# Substitutions in a nanobody directed at a Paenibacillus YolD-like protein

The target was a YolD-like protein from Paenibacillus: MWHSRFILPEHRESMLRQEKENRRKKLPVLDEQEKEDIGQKLAMSLKLGREVTIRIFGEFEDRTLTGIVTQMDQQTRQAKISIDLDDWERVPFSLILGVDEG

The starting nanobody, numbered sequentially along its chain, was: QVQLVETGGGLVQPGGSLRLSCAASGFPVEHHTMGWARQVPGKGLEWVSRINPIGKIKYQDSVKGRFTISRDNAKSTVYLQMNSLKPEDTAVYYCAKAVFRGGRWEWLWGQGTQVTVSS

Backbone model:
């Protein structure tokens, strides 16, 4: 007769926590050309009101955000991205992995 | 080309339910604000519901609790589940995508689907 082995509840939580930590990513180091390219595309969106899609670092999963740059704040080092009539999001420059213009 | 095609409209009795679908093509639905508006006979066009790229959802007060917007990113489809339908919900329902043109946000509309709530 075959029996399933059960993992104790506290052991299961520890294993799940360890598996999540093992998948944690590090922020990539971008070279100077990549940083300049990102900056230029954000600035053109701000200047021309053109939509961009921004790839944003996440420790467990990157994400994208599509919108119009409405502010580049050098003191807080963030871009303000207008998403629609009502909503916007601020994205730190340091978390931006790339920008697509169309 | 960007296209929005609504389906699922029809005739339903008061208290009934319908599920509208909006098949979107030419763009990833999860990157854009998507929504539903309706053209009510004798009144203008009015918004119904919308969902934005970060998952925030808004509803017109008159449909809150009865209608549910959702999306399936893999199928490029936006849904409107309409429950507890009332005669005043009778309208042509349009799927919509937010677009930025001429320095401001605008809505791109589909062709619409008729919903009629009548005894």

All complexes were modelled, and the binding outcomes drawn from them were predictions rather than measurements.

## Ile54→Arg

The Ile54→Arg variant was predicted to engage the target more strongly than the starting design did. In the binder's CDR2, isoleucine had rested against target Ile83. Arginine kept that contact and added salt bridges to target Asp87 and Glu89, so charge pairing probably explained the gain. Binder His32 also met target Glu51, and binder Asn52 gained a hydrogen bond to target Asp84. The substitution was carried forward.

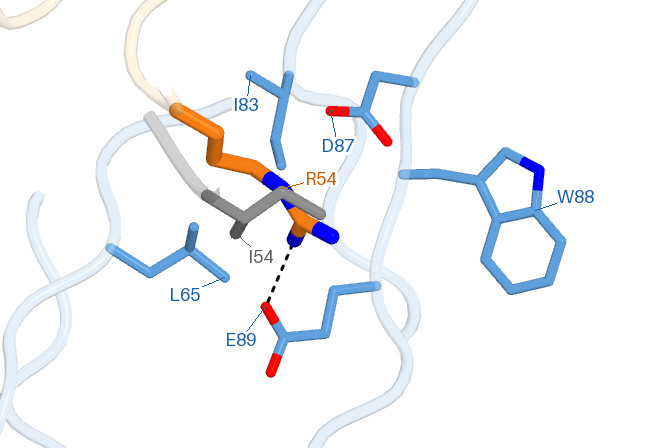
Ile54→Arg, with the old side chain in gray, the new one in orange and target residues, including Ile83, Asp87 and Glu89, in blue. In every panel, a dashed line is a polar contact in that particular model; the discussion ignores those that don't recur across predictions.

## Lys56→Leu + Phe100→Tyr

When Lys56→Leu + Phe100→Tyr was made, predicted recognition of the target improved. In CDR2, leucine gave up the lysine's salt bridge to target Asp87 and only grazed Asp86. In CDR3, tyrosine preserved the ring's contacts with target Gly49 and Ile68 and, longer by a hydroxyl, reached Thr70. Neither substitution could be credited alone, and both were kept.

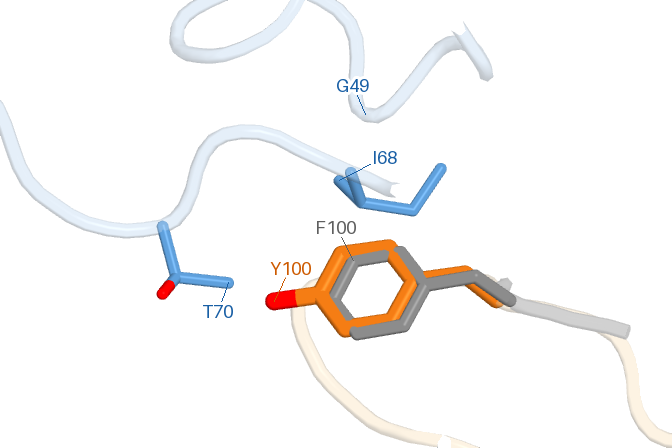
Phe100→Tyr beside target Gly49, Ile68 and Thr70.

## Leu56→Lys + Trp105→Lys

Introducing Leu56→Lys + Trp105→Lys sharply lowered predicted binding. No reliable complex emerged, and the pair was discarded. Binder Leu56 had hardly touched the target, whereas Trp105 in CDR3 had covered target Ile68 and Ser82 through Leu85, hydrogen bonding to Ser82 and the Asp84 backbone. Lysine would poorly replace such a broad ring, although the two effects were not separated.

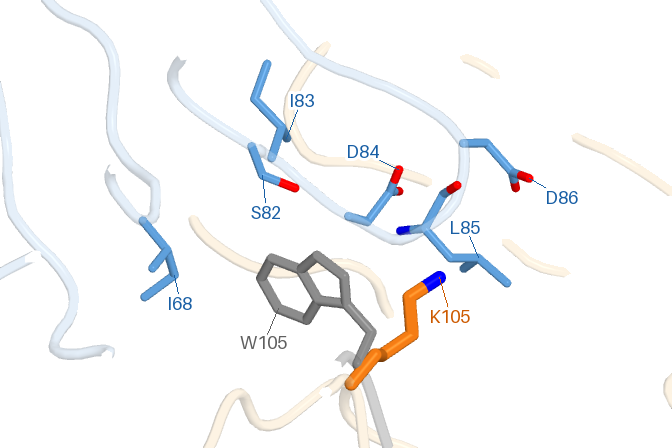
Trp105→Lys laid onto the earlier design's pose, with target Ile68 and Ser82 through Asp86.

## Arg54→Glu

Arg54→Glu was computed to be highly unfavorable for binding. Arginine had paired with target Asp87 and Glu89 and hydrogen bonded to the Trp88 backbone, despite lying near target Arg63. The variant could not be placed with confidence, plausibly because glutamate removed the salt bridges and brought negative charge to an acidic patch. Arginine stayed.

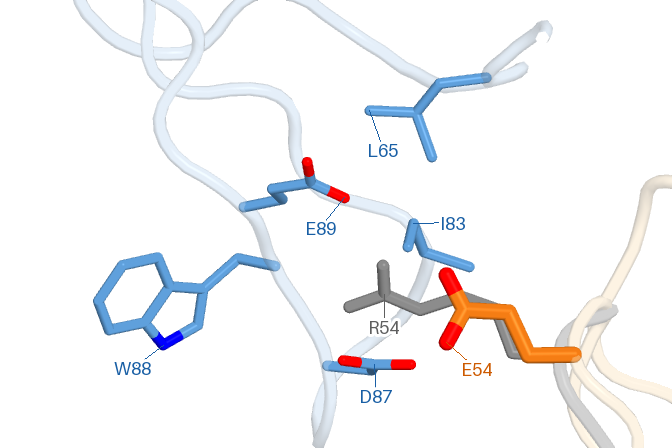
Arg54→Glu laid onto the earlier design's pose, near target Asp87, Trp88 and Glu89.

## Tyr100→His

The Tyr100→His variant was expected to bind far less avidly than the best design so far. Histidine still met target Ile68 and formed a hydrogen bond to the Gly49 backbone, but no longer reached Thr70. That bond apparently could not compensate for a smaller, more polar ring, and tyrosine was retained.

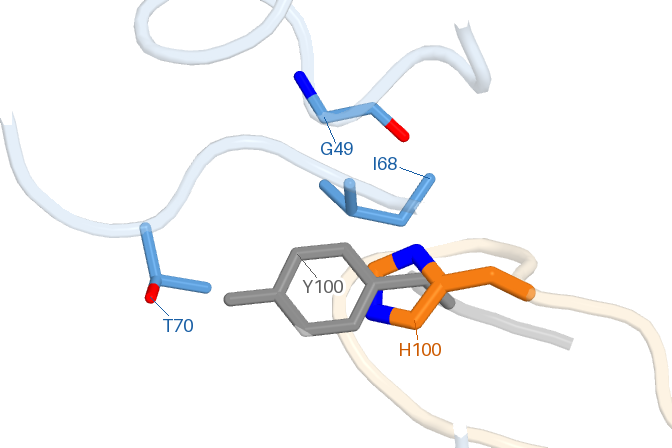
Tyr100→His with target Gly49, Ile68 and Thr70.

## Arg54→Tyr + Tyr100→Gly

Introduced into the best design so far, Arg54→Tyr + Tyr100→Gly produced a large loss in predicted binding. The pair removed both the charge facing target Asp87 and Glu89 and the ring lying on target Gly49, Ile68 and Thr70. No dependable binding mode was found, either change could have been responsible, and neither was kept.

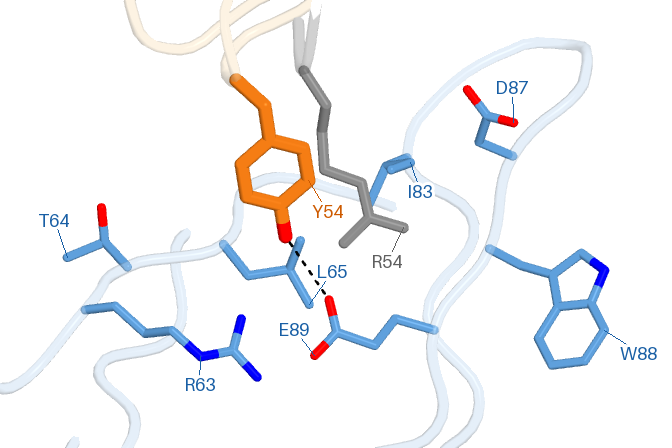
Arg54→Tyr near target Arg63, Ile83, Asp87 and Glu89.

## Pro53→Tyr

The Pro53→Tyr variant was predicted to engage the target much less strongly than the best design so far. This CDR2 proline had sat against target Ile83. A bulky tyrosine may have crowded the site or altered the loop carrying binder Arg54, but the complex was too uncertain to tell. Proline remained.

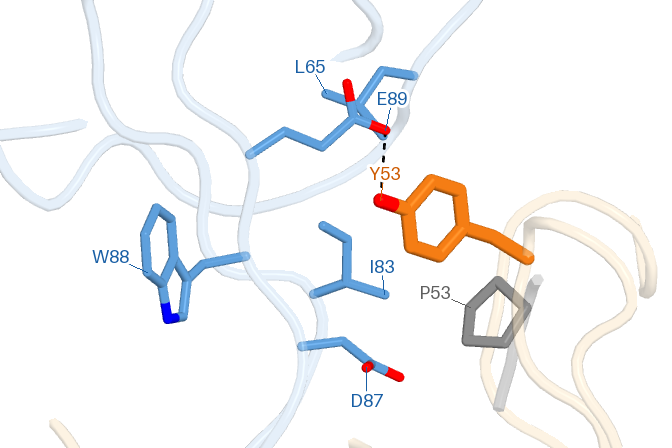
Pro53→Tyr near target Leu65, Ile83 and Trp88.

## Arg54→Met

With Arg54→Met, predicted recognition deteriorated severely. The variant had no trustworthy placement and was set aside. Methionine is long and flexible enough to suit target Ile83 but cannot form salt bridges with Asp87 and Glu89, which suggested that length without charge was insufficient.

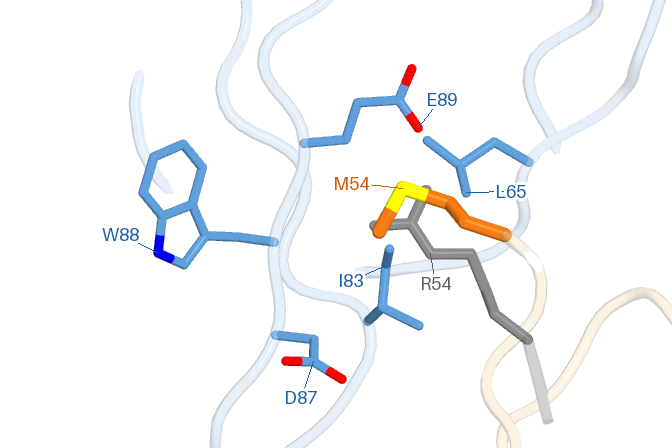
Arg54→Met near target Ile83, Asp87 and Glu89.

## Tyr100→Pro

Introducing Tyr100→Pro greatly lowered modelled binding. Proline touched target Glu51 and Ile68 but lost Gly49 and Thr70, while binder Trp105 picked up target Gly67. Loss of the aromatic surface, perhaps with a constrained CDR3 backbone, seemed to outweigh the new contacts. The variant was dropped.

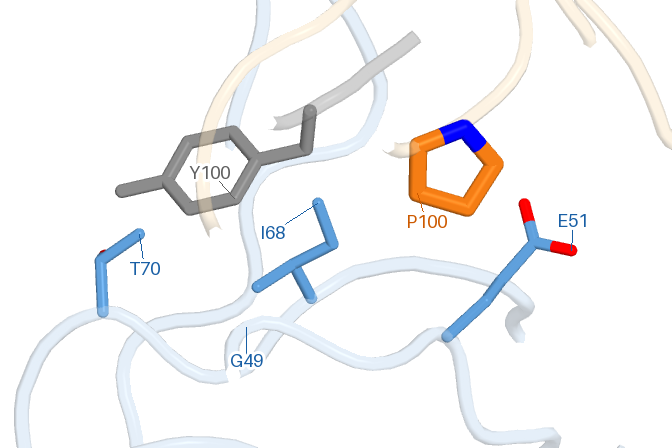
Tyr100→Pro with target Gly49, Glu51, Ile68 and Thr70.

## Arg50→Tyr + Arg54→Met

Arg50→Tyr + Arg54→Met was strongly unfavorable for predicted binding. It removed the CDR2 charges that had paired with target Asp86, Asp87 and Glu89, and left the binder's position unresolved. Because Arg54→Met alone had already caused a large loss, the effect of Arg50→Tyr could not be judged. Both arginines were retained.

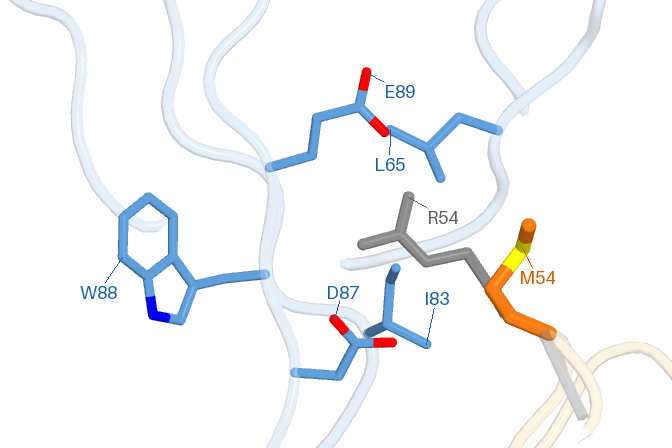
Arg54→Met laid onto the earlier design's pose, near target Ile83, Asp87 and Glu89.

## Arg50→Lys

The Arg50→Lys variant was expected to bind about as well as the best design so far. Lysine preserved the salt bridge to target Asp86, suggesting that positive charge mattered more here than the shape of the group carrying it. With no clear gain, arginine stayed.

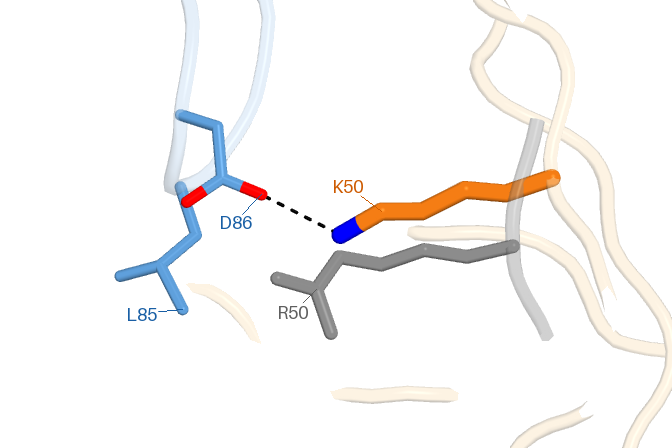
Arg50→Lys beside target Leu85 and Asp86.

## His32→Tyr

His32→Tyr produced essentially no net change in predicted binding. In CDR1, the histidine's hydrogen bond to target Glu51 gave way to tyrosine packing against the same residue. The exchange appeared roughly even and was not adopted.

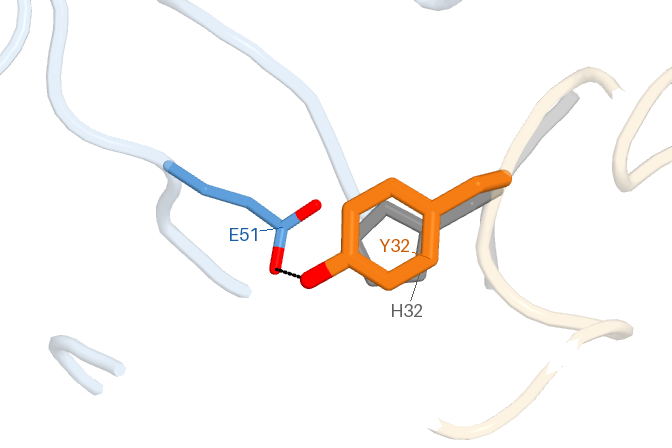
His32→Tyr beside target Glu51.

## Arg54→Thr

The Arg54→Thr variant was computed to engage the target far more weakly than the best design so far. It yielded no convincing complex and was rejected. Short, neutral threonine could offer target Asp87 and Glu89 neither the reach nor the charge of arginine, the probable reason for the loss.

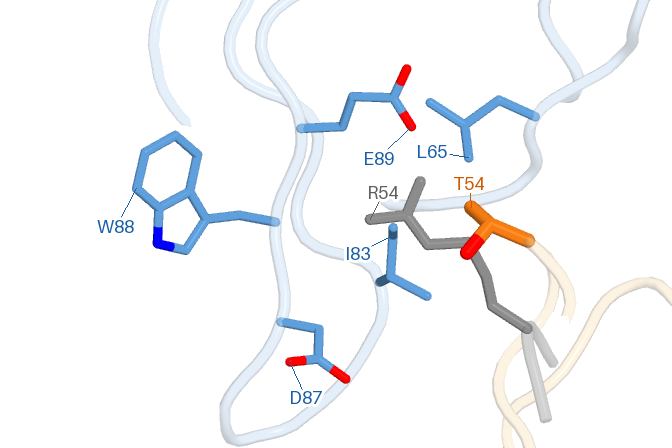
Arg54→Thr near target Ile83, Asp87 and Glu89.

## Tyr100→Asn

Once Tyr100→Asn was made, predicted recognition deteriorated steeply. The new contacts could not be established, but a small amide presumably could not span target Gly49, Ile68 and Thr70 as the ring had. Polarity alone seemed inadequate, and tyrosine remained.

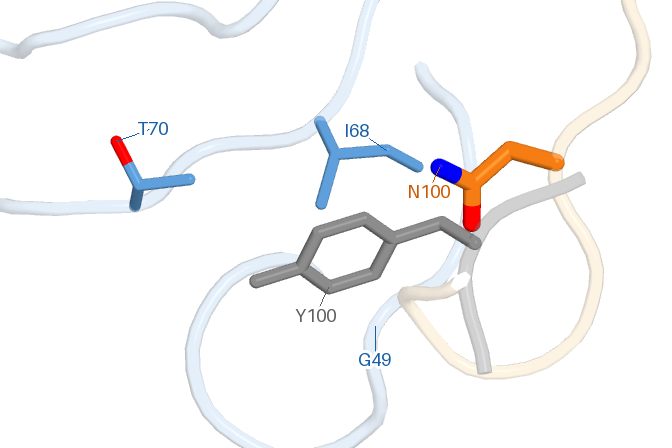
Tyr100→Asn with target Gly49, Ile68 and Thr70.

## His31→Ala

Introducing His31→Ala raised predicted binding. This CDR1 histidine had leaned on target Thr66, whereas alanine merely brushed target Glu51. The contacts did not explain the gain, though they suggested that the histidine was dispensable. The variant became the best design so far.

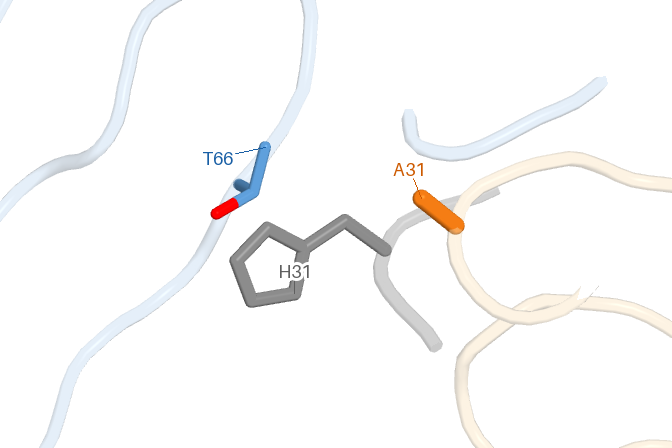
His31→Ala beside target Thr66.

## Tyr100→Val

Tyr100→Val was predicted to be highly unfavorable for binding. Like proline, valine met target Glu51 and Ile68 while losing Gly49 and Thr70. Binder Lys58 gained a salt bridge to target Asp86, binder Trp105 reached target Gly67, and binder Arg54 no longer lay near target Arg63, yet these shifts did not offset the loss. A small hydrophobic group apparently could not replace the ring, which was kept.

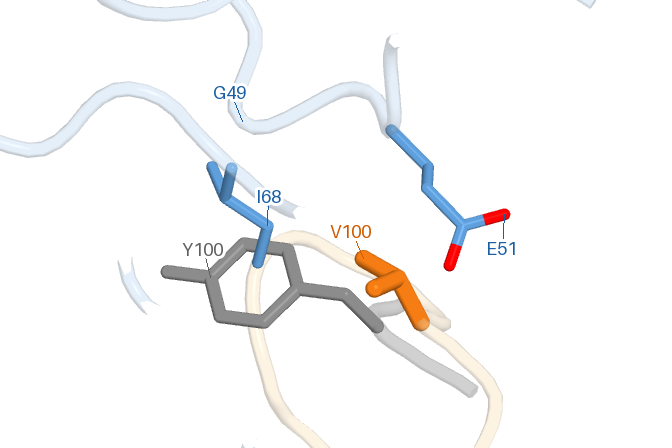
Tyr100→Val, with the old binder laid onto the new pose, near target Gly49, Glu51 and Ile68.

## Lys58→Gln

The Lys58→Gln variant was expected to bind less avidly than the best design so far. The CDR2 lysine had lain against target Asp86, which glutamine scarcely reached. Among other shifts, binder Leu56 lost target Asp87 and binder Tyr100 lost target Thr70, while binder His32 gained a hydrogen bond to target Glu51. Positive charge beside the acidic loop probably helped even without a persistent salt bridge. Lysine was retained.

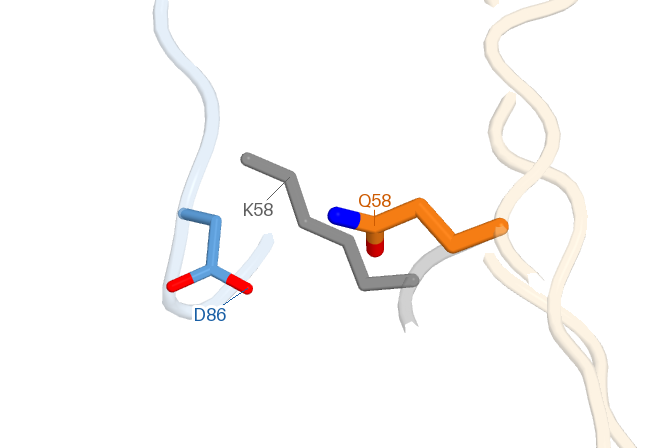
Lys58→Gln beside target Asp86.

## Arg50→Ile

Introduced into the best design so far, Arg50→Ile produced a loss in modelled binding. Arginine had contacted target Leu85 and paired with Asp86, whereas isoleucine made no lasting contact. Binder Lys58 formed a salt bridge to target Asp86 instead, but binder Leu56 lost target Asp87. Since lysine had been tolerated at position 50, the result pointed to a need for a long, positive side chain. The substitution was not kept.

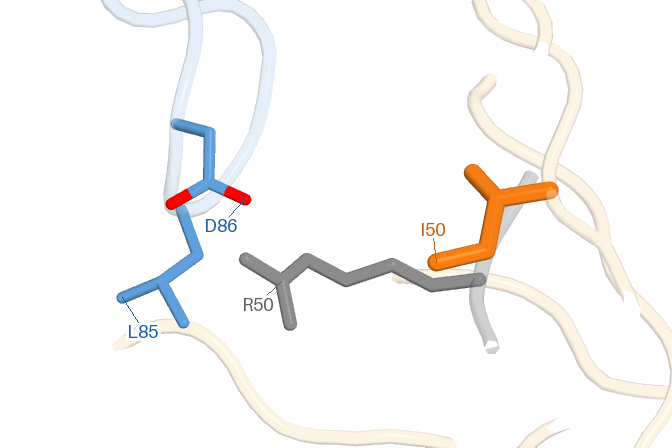
Arg50→Ile beside target Leu85 and Asp86.

## Arg54→Leu + Tyr100→Phe

The Arg54→Leu + Tyr100→Phe variant was predicted to engage the target much less strongly than the best design so far. Leucine kept target Ile83 but lacked the salt bridges to Asp87 and Glu89, and phenylalanine kept target Gly49 and Ile68 but missed Thr70. Binder Asn52 also lost its hydrogen bond to target Asp84, although binder Lys58 gained a salt bridge to target Asp86. The outcome resembled other replacements of binder Arg54, but the two contributions were not isolated. Neither was carried forward.

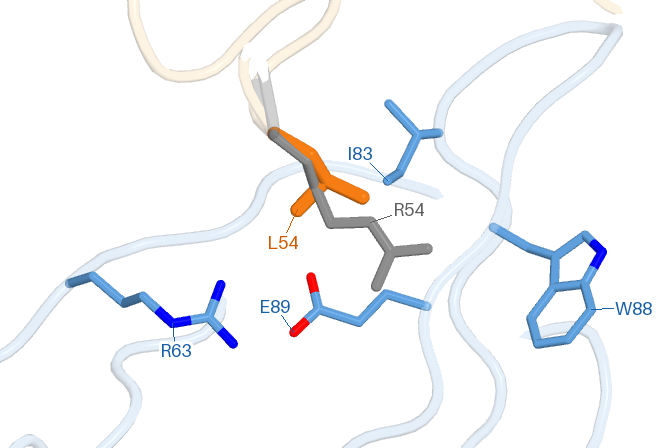
Arg54→Leu, with the old binder laid onto the new pose, near target Arg63, Ile83, Trp88 and Glu89.

## His31→Ala + Ile54→Arg + Lys56→Leu + Phe100→Tyr

The best design overall carried these four substitutions. Its predicted binding was far better than that of the starting nanobody, and its interface was modelled with moderate confidence.

Its sequence was: QVQLVETGGGLVQPGGSLRLSCAASGFPVEAHTMGWARQVPGKGLEWVSRINPRGLIKYQDSVKGRFTISRDNAKSTVYLQMNSLKPEDTAVYYCAKAVYRGGRWEWLWGQGTQVTVSS

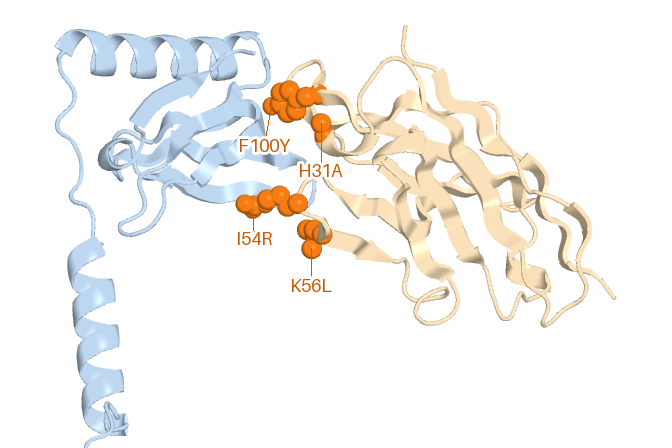
The final complex, with the target in pale blue, the binder in pale orange and side chains that differ from the start as orange spheres.

The predictions favored a binder that met the target's acidic stretch with long, positive CDR2 side chains. Binder position 54 did best with arginine, which bridged target Asp87 and Glu89. Opposite target Asp86, binder position 50 accepted arginine or lysine, and position 58 preferred lysine to glutamine. Binder Thr33 and Asn52 supplied hydrogen bonds to target Asp84 but were never varied.

The predictions also favored large aromatic residues in CDR3 around target Ile68. Binder Tyr100 extended from target Gly49 to Thr70, and binder Trp105, replaced only within a pair, covered target Ser82 through Leu85. Compact residues were preferred elsewhere in the binder, with proline over tyrosine at position 53 and alanine over histidine at position 31. The changes to avoid, by these predictions, were neutralizing binder positions 50, 54 or 58, making position 54 acidic, and exchanging the ring at position 100 for histidine or a small side chain.